Biochemist: The target is single-stranded DNA-binding protein from Clostridium: MNKVNLIGRVTKNIELSTYGEEGKYAKFFIAINEYNKNKKEKLTDFIQIVAWGNNAVFLSKYVNKGDLIGIEGKLKTKTYNRDGMKKYSTEIHINHCDLIKKVEKKIG

The starting minibinder is: GLKEEIRRLLKRMAKKSKDEKSLEKVYAEFLKSYFKMTGEDDESDLKGLIKQARGMSIEEFAEFLEMAFDKKDLRKNIRKLNAQ

Computed backbone of the complex, before any changes:
């Protein structure tokens, strides 16, 4: 089983990207606040998200910086080479997303 | 483009120091300047970003910035830091 469920804030407006003739994707971060009991303070983790297809379109159209979203997806390991060394990063590939709360608009 | 501009700036900032901890300080300086310029005041976000950037290469940090932040704001921060 490989399933992840997260709730977090979007860090910037999401740009829709294309691949091939009709492929659509979006890569972005969500910010997740965690309370550090030892330091009695809140710390934020930034988690990399990848969306394709209709999920990417939805996110680019309806979700703005600061909006709270819920996601369901999978953990994926991305490997790459840097300076002759194999490196690993982890990202979440969205299966489903929900817009939970719009940020309150003041000016702009 | 923007990623290359970020890399050039970060390499210049790092030239004043010759150790790995200097990159961590360079990244923190970039992020602090960005938060001040944009008016972002969430200390937990800034601390989280600085912590998460630890150990990144300049290329990784530039990609991270491009993915996490608005391009127009990044360009403004680059211009600000270049004018020092």
């Amino acid at each position: 089983m490989n399933k992840v469920n997260l709730i977090g804030r979007v860090t910037k407006n999401i740009e829709l990207s294309t691949y091939g003739e009709e492929g659509k994707y979006a890569k972005f971060f969500i910010a997740i606040n965690e309370y550090n009991k030892n330091k009695k303070e809140k710390l934020t983790d930034f988690i990399q998200i990848v969306a394709w297809g209709n999920n990417a379109v939805f996110l680019s159209k309806y979700v703005n910086k600061g909006d709270l979203i819920g996601i369901e997806g999978k953990l994926k390991t991305k490997t790459y080479n840097r300076d002759g060394m194999k490196k690993y990063s982890t990202e979440i590939h969205i299966n489903h997303c929900d817009l939970i709360k719009k940020v309150e608009k003041k000016i702009g | 483009g923007l990623k290359e501009e970020i890399r050039r700036l970060l390499k210049r900032m790092a030239k004043k120091s010759k150790d790995e901890k200097s990159l961590e300080k360079v990244y923190a300086e970039f992020l602090k300047s960005y938060f001040k310029m944009t008016g972002e005041d969430d200390e937990s976000d800034l601390k989280g970003l600085i912590k998460q950037a630890r150990g990144m290469s300049i290329e990784e940090f530039a990609e991270f910035l491009e993915m996490a932040f608005d391009k127009k704001d990044l360009r403004k921060n680059i211009r600000k830091l270049n004018a020092q």

All structures and effects of substitutions discussed here are computed predictions, not measurements.

What does A68V do in the binder?

Structural biologist: Ala68, in helix 4, hydrogen-bonds through its backbone to target Thr11. Valine is expected to leave affinity about the same. It keeps that bond and reaches target Phe29, but binder Lys47 loses contact with target Glu41 and Leu43, perhaps offsetting the gain. The starting design remains the parent.

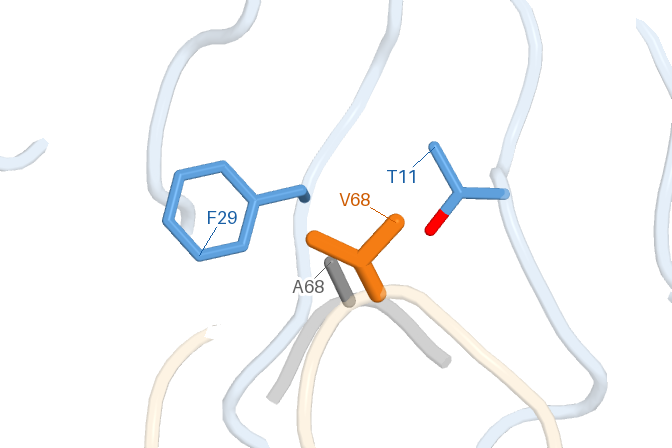
A68V beside target Thr11 and Phe29, with the old side chain gray, the new one orange and target residues blue. Only one of the repeated predictions is pictured each time, with dashes for its possible hydrogen bonds; the discussion ignores those that don't recur across predictions.

Biochemist: What about Q52K, in helix 3?

Structural biologist: Gln52 rests against target Phe46 and hydrogen-bonds to its backbone. Lysine is predicted to stabilize the complex, so this variant becomes the parent. Lys52 keeps the bond and now lies against target Phe29. Its long hydrocarbon stem probably suits the aromatic surface while its amine donates the hydrogen bond.

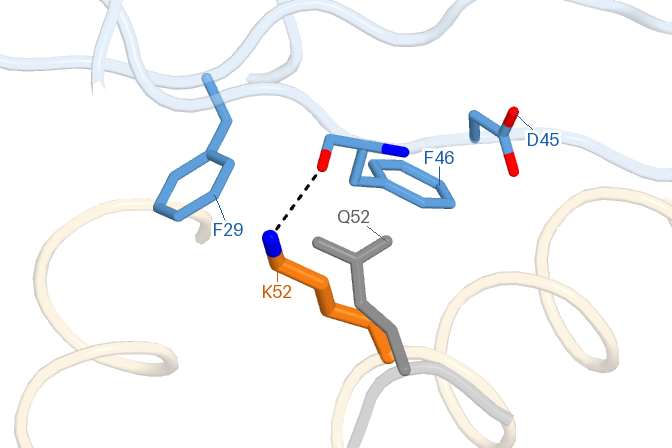
Q52K with target Phe29, Asp45 and Phe46.

Biochemist: How does E40D/K51R/A68V compare with that?

Structural biologist: In the parent, loop residue Glu40 pairs with target Lys65, Lys51 in helix 3 touches target Leu43, and Ala68 bonds to target Thr11. The combination is expected to enhance affinity and is carried forward. Asp40 has no steady partner, Val68 adds contact with target Phe29, and Arg51 both hydrogen-bonds to the target's Thr44 backbone and forms a salt bridge with target Asp45. Arginine's broad, charged head may explain the gain, since A68V alone makes little difference, but K51R is not isolated.

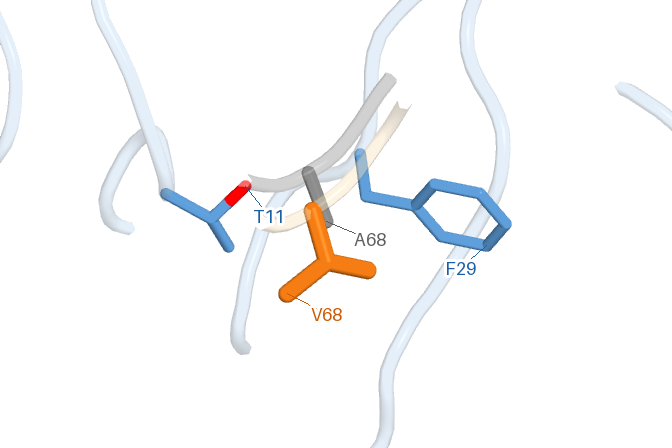
A68V with target Thr11 and Phe29.

Biochemist: And L49F/E66D/F69D?

Structural biologist: Leu49 in helix 3 sits against target Phe46. The backbone of Glu66 in helix 4 bonds to target Lys12, which loop residue Phe69 grazes. This variant is predicted to destabilize the complex severely, and no reliable binding arrangement emerges. Crowding at position 49 or replacing a hydrophobic ring with a charge at 69 could be responsible.

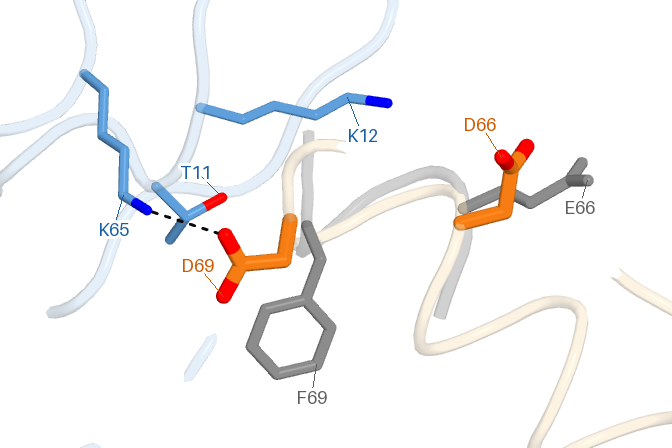
F69D and E66D with target Thr11, Lys12 and Lys65.

Biochemist: What happens with G48Y?

Structural biologist: Gly48, in helix 3, only brushes target Thr44 and Phe46. Tyrosine is expected to reduce affinity sharply, and the binder cannot be placed with confidence. The helix probably passes too close to the target strand here to admit a ring.

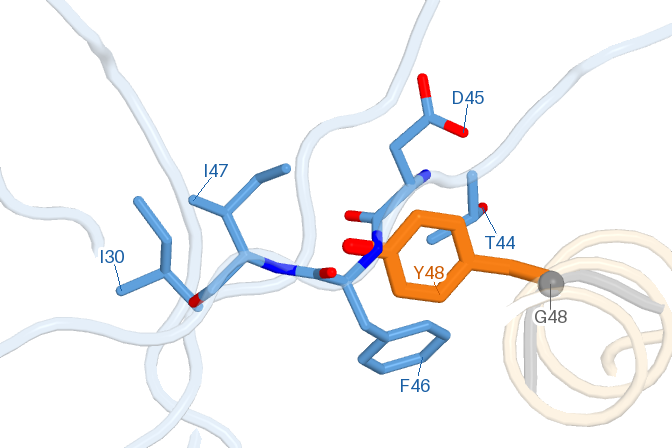
G48Y overlaid on the parent's pose, with target Thr44, Asp45 and Phe46.

Biochemist: How about G39E/D45E?

Structural biologist: Gly39 lies in a loop without a steady partner, while binder Asp45, in helix 3, forms a salt bridge with target Arg9, bonds to Thr44 and touches Phe46. Predicted stability is essentially unchanged, so the parent stays. Glu39 finds no partner either, and Glu45 loses the polar links but lies against target Thr44 and Phe46. That packing may compensate.

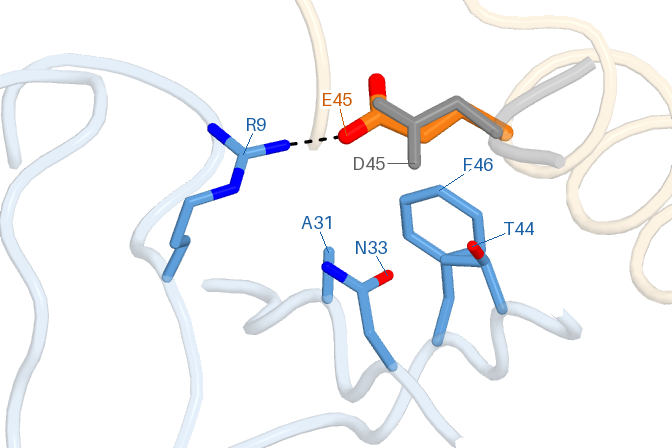
D45E with target Arg9, Thr44 and Phe46.

Biochemist: Arg51 engages target Thr44 and Asp45. What does R51P do?

Structural biologist: It is predicted to destabilize the complex greatly. Proline makes neither contact, and because it lacks a backbone amide hydrogen, it may also distort helix 3.

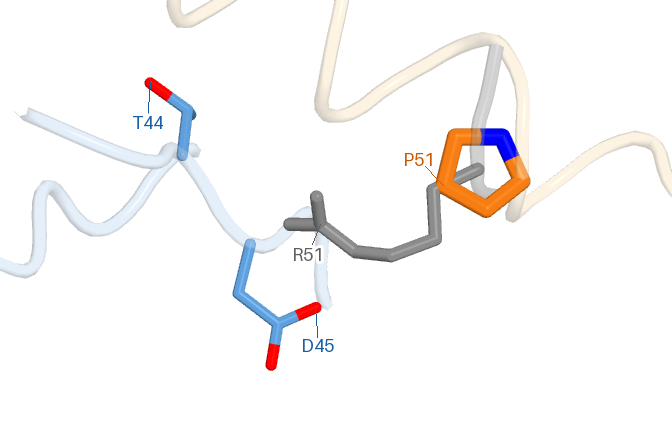
R51P with target Thr44 and Asp45.

Biochemist: What is the prediction for D45N/K52E?

Structural biologist: Binder Asp45 contacts target Arg9, Thr44 and Phe46, and Lys52 leans on target Phe29. A large reduction in affinity is expected, with no trustworthy pose to inspect. Asparagine removes the charge facing target Arg9, and glutamate cannot donate a side-chain hydrogen bond as glutamine and lysine can at position 52. Either could matter.

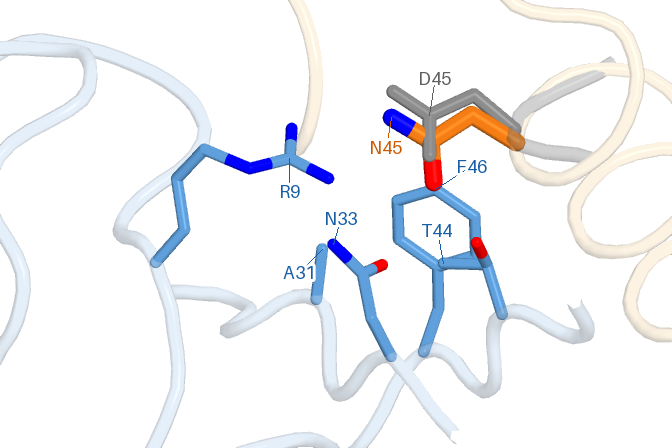
D45N overlaid on the parent's pose, with target Arg9, Thr44 and Phe46.

Biochemist: And E59L, in helix 4?

Structural biologist: Glu59 makes only glancing contact with target Arg82. Expected affinity hardly moves, and the parent is retained. Leucine skims the same residue, suggesting that the charge here contributes little.

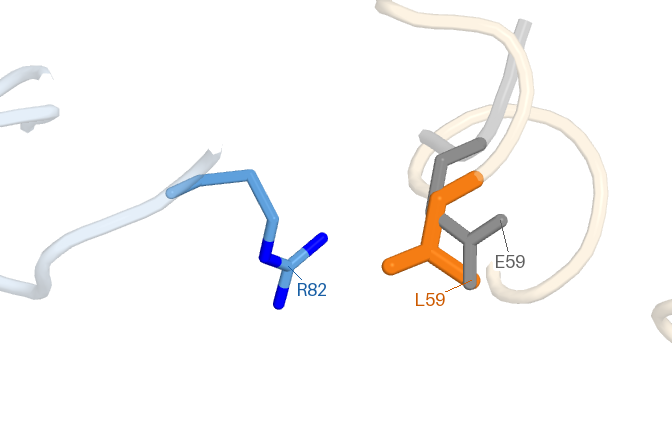
E59L with target Arg82.

Biochemist: What about S44Q/R51Y/F64Y?

Structural biologist: Ser44 in helix 3 touches target Lys42 and Leu43 and bonds to Thr44. Arg51 holds target Thr44 and Asp45, and Phe64 in helix 4 meets target Phe29. Together the substitutions are predicted to destabilize the complex strongly. Gln44 still contacts target Lys42 and Thr44, and Tyr64 stays on Phe29, but Tyr51 merely touches target Leu43. Losing arginine's polar links is a plausible cause, though not separable from the other changes.

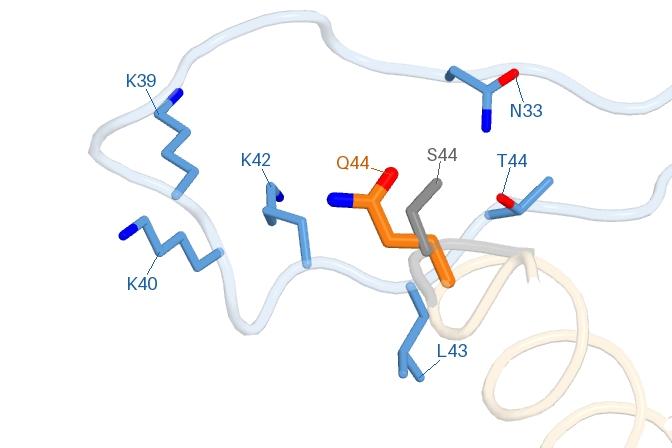
S44Q with target Lys42, Leu43 and Thr44.

Biochemist: How does R51S/E60I/F69Y fare?

Structural biologist: Arg51 has those same partners, and Phe69 grazes target Lys12. Glu60, in helix 4, bonds to target Tyr80, lies against Arg82 and pairs with Lys87. This variant is expected to reduce affinity greatly. Ser51 has no steady contact, Ile60 retains only the packing, and Tyr69 remains peripheral. New backbone-mediated bonds to target Thr44 apparently cannot make up for the lost charged interactions.

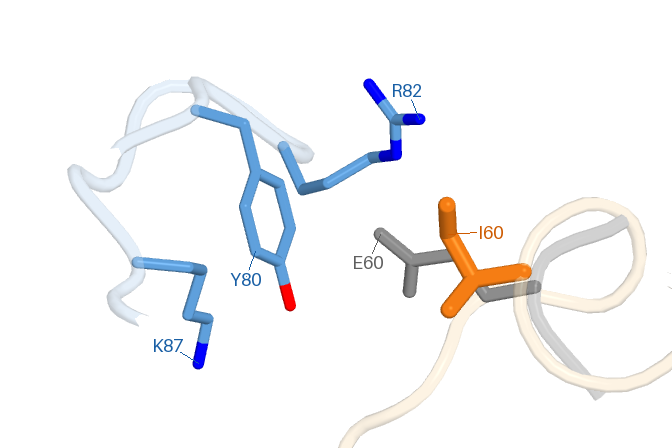
E60I with target Tyr80, Arg82 and Lys87.

Biochemist: What does S44Q/E63D/M67D do?

Structural biologist: Ser44 contacts the target strand from Lys42 to Thr44. In helix 4, Glu63 pairs with target Arg82, and Met67 spreads across target Lys27, Phe28, Phe29 and Gln48. The prediction is a destabilized complex. Gln44 keeps only Lys42, Asp63 loses the salt bridge, and Asp67 touches Phe29 and bonds to Gln48. A short carboxylate probably covers this partly aromatic patch less well than methionine, although all three substitutions shed contacts.

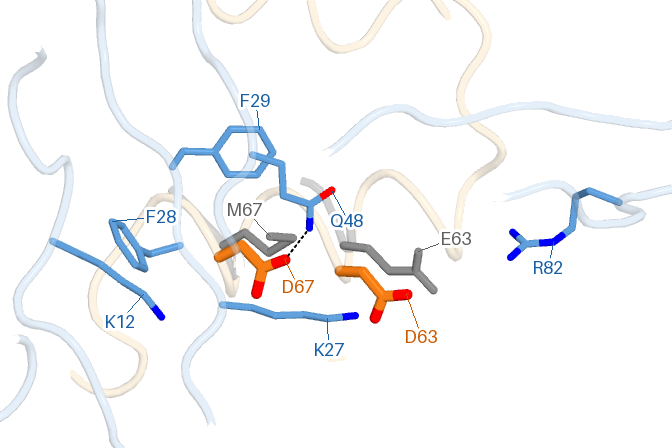
M67D and E63D with target Lys27, Phe28, Phe29, Gln48 and Arg82.

Biochemist: And G48K/E60Q/D70V?

Structural biologist: Gly48 sits close to target Thr44 and Phe46, Glu60 engages target Tyr80, Arg82 and Lys87, and loop residue Asp70 lightly touches target Lys12. The set is predicted to destabilize the complex severely, leaving its geometry uncertain. Lysine may crowd the strand, as proposed for tyrosine at 48, and removing acids near basic target residues could add to the cost.

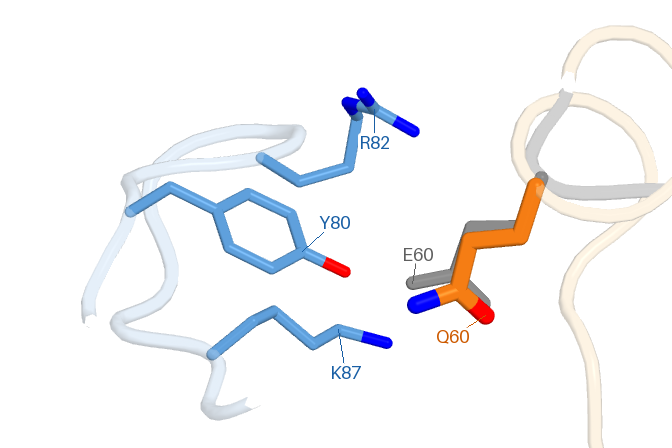
E60Q overlaid on the parent's pose, with target Tyr80, Arg82 and Lys87.

Biochemist: What about M37V/E66M?

Structural biologist: Met37, in helix 2, has no steady target contact, and Glu66 bonds to target Lys12 through its backbone. The pair is expected to enhance affinity, and this variant becomes the parent. Contacts at both positions are unchanged, so they do not explain the result. Elsewhere, Val68 gains packing against target Thr11 and Asp70 forms a salt bridge with target Lys65, suggesting that the end of helix 4 settles differently. Neither substitution can be credited alone.

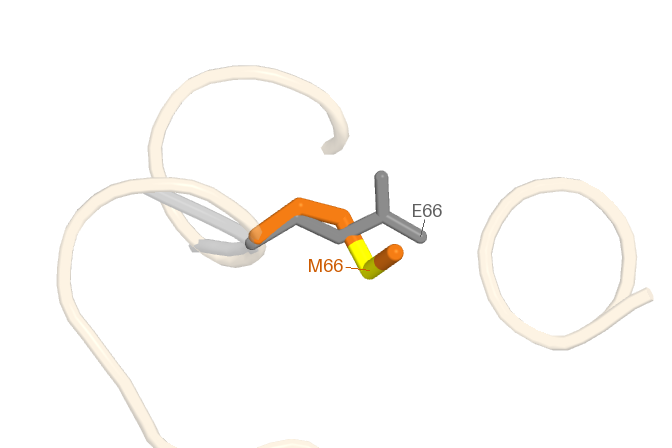
E66M, with no target residue near enough to be drawn.

Biochemist: How does E59D/E63M compare?

Structural biologist: In this parent, Glu59 rests against target Arg82 and Glu63 just brushes it. The variant is predicted to destabilize the complex. Neither replacement keeps steady contact, and the recently gained interactions with target Thr11 and Lys65 disappear. Shortening one acid and removing the other may loosen the seating of helix 4.

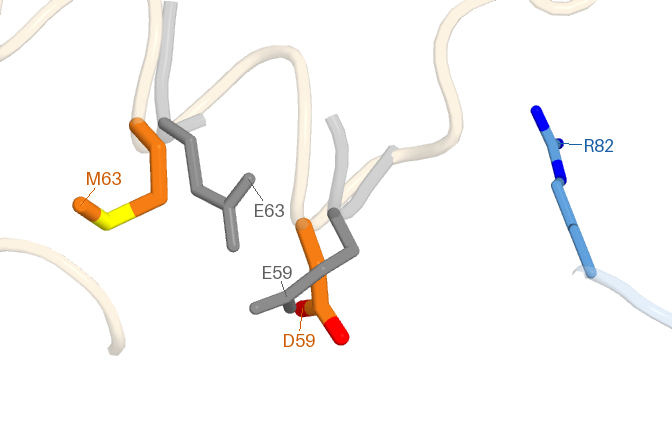
E59D and E63M with target Arg82.

Biochemist: What happens with R51N/M67N?

Structural biologist: Arg51 still holds target Thr44 and Asp45, while Met67 covers target Phe29 and Gln48. Reduced affinity is expected. Asn51 has no steady partner and Asn67 keeps only Phe29, while contacts with target Arg82, Thr11 and Lys65 are lost elsewhere. Both asparagines are probably too short to do the original jobs.

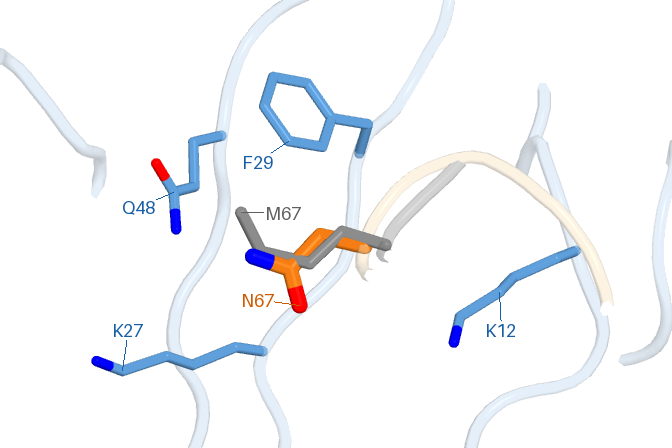
M67N with target Phe29 and Gln48.

Biochemist: And R51I/K52S/D70N?

Structural biologist: Alongside Arg51's links to target Thr44 and Asp45, Lys52 contacts target Phe29 and the Phe46 backbone, and Asp70 pairs with target Lys65. These substitutions are expected to reduce affinity sharply. Ile51 touches target Leu43, Ser52 scarcely reaches Phe46, and Asn70 shifts to target Lys12 and the Asn13 backbone. The likely cost is the loss of salt bridges together with these side chains' bonds to the strand.

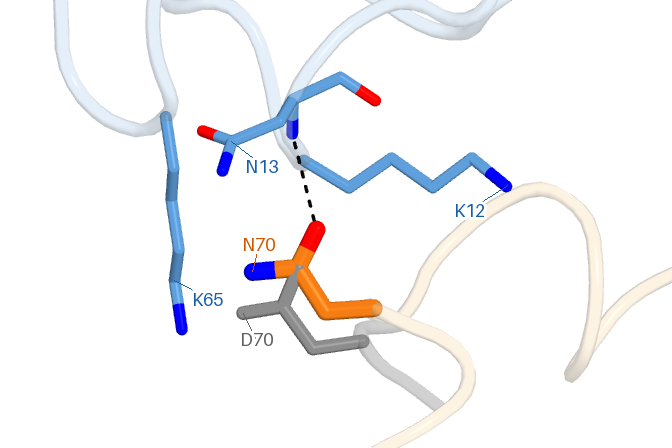
D70N with target Lys12, Asn13 and Lys65.

Biochemist: What about E63R/M67F/V68I?

Structural biologist: Glu63 skims target Arg82, Met67 covers target Phe29 and Gln48, and Val68 fits against target Thr11 and Phe29. Strong destabilization is predicted, with no dependable pose. Bulkier residues may overfill the space around Phe29, and Arg63 may repel target Arg82.

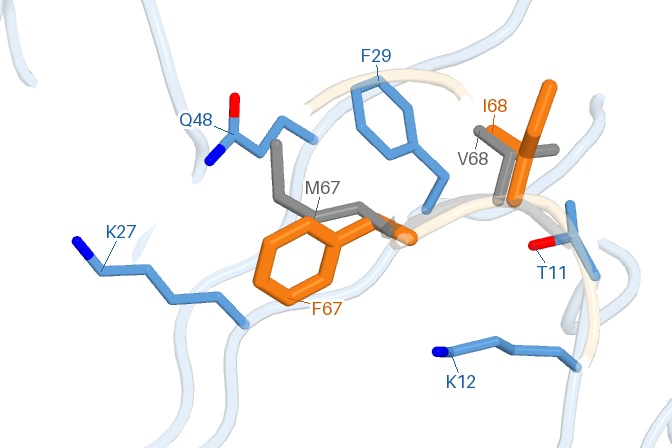
M67F and V68I overlaid on the parent's pose, with target Thr11, Phe29 and Gln48.

Biochemist: Gly48 makes only light contact with target Thr44 and Phe46. What does G48W do?

Structural biologist: Tryptophan is expected to reduce affinity greatly, and the binder's placement becomes unreliable. As with tyrosine, the simplest inference is that a large side chain blocks the close approach of helix 3.

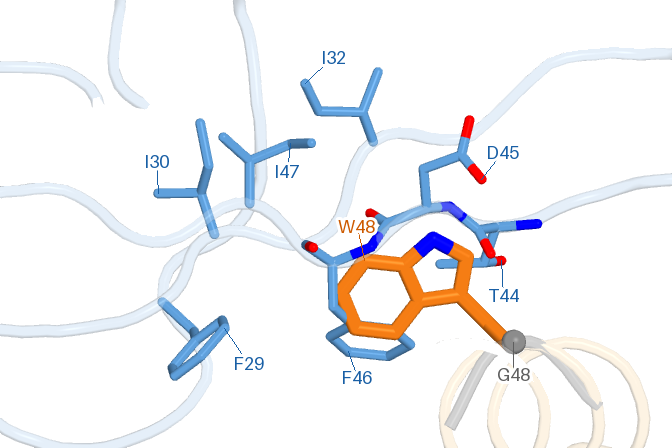
G48W overlaid on the parent's pose, with target Thr44, Asp45 and Phe46.

Biochemist: Which design comes out best overall?

Structural biologist: The one carrying M37V/E40D/K51R/Q52K/E66M/A68V, which together are expected to enhance affinity greatly over the start. Its sequence is: GLKEEIRRLLKRMAKKSKDEKSLEKVYAEFLKSYFKVTGDDDESDLKGLIRKARGMSIEEFAEFLMMVFDKKDLRKNIRKLNAQ

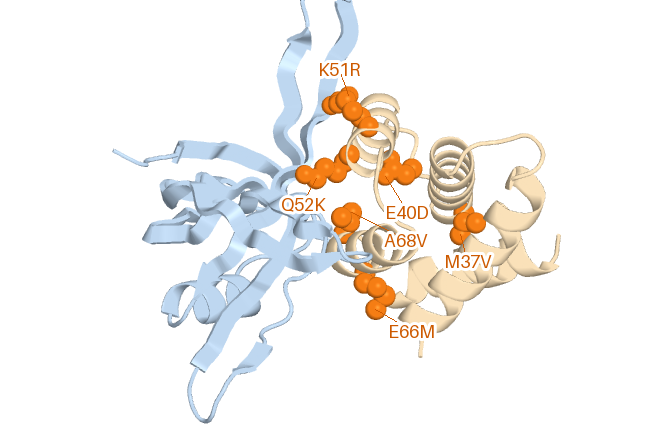
The final complex, with the target pale blue, the binder pale orange and side chains that differ from the start as orange spheres.

Biochemist: What does this target want from a binder?

Structural biologist: The predictions favor helix 3 lying close along the target strand from Lys42 to Phe46. That calls for glycine at binder position 48, arginine at 51 to reach the target's Thr44 backbone and Asp45, and lysine at 52 to span target Phe29 and the Phe46 backbone. Binder Ser44, Asp45 and Leu49 support this face, and glutamate appears tolerated at 45.

On helix 4, they favor hydrophobic cover for target Phe29 from Phe64, Met67 and Val68. Acids flank that patch, with Glu60 facing target Tyr80 and Arg82, and loop residue Asp70 facing target Lys65. These preferences are less certain because they rest mainly on combined substitutions.

The clearest things to avoid are bulk at 48 and proline at 51, and every variant that gives up Arg51 is predicted to bind more weakly. Combinations that shorten or enlarge Met67, replace Lys52 with serine or glutamate, or neutralize Glu60 or Asp70 are also disfavored.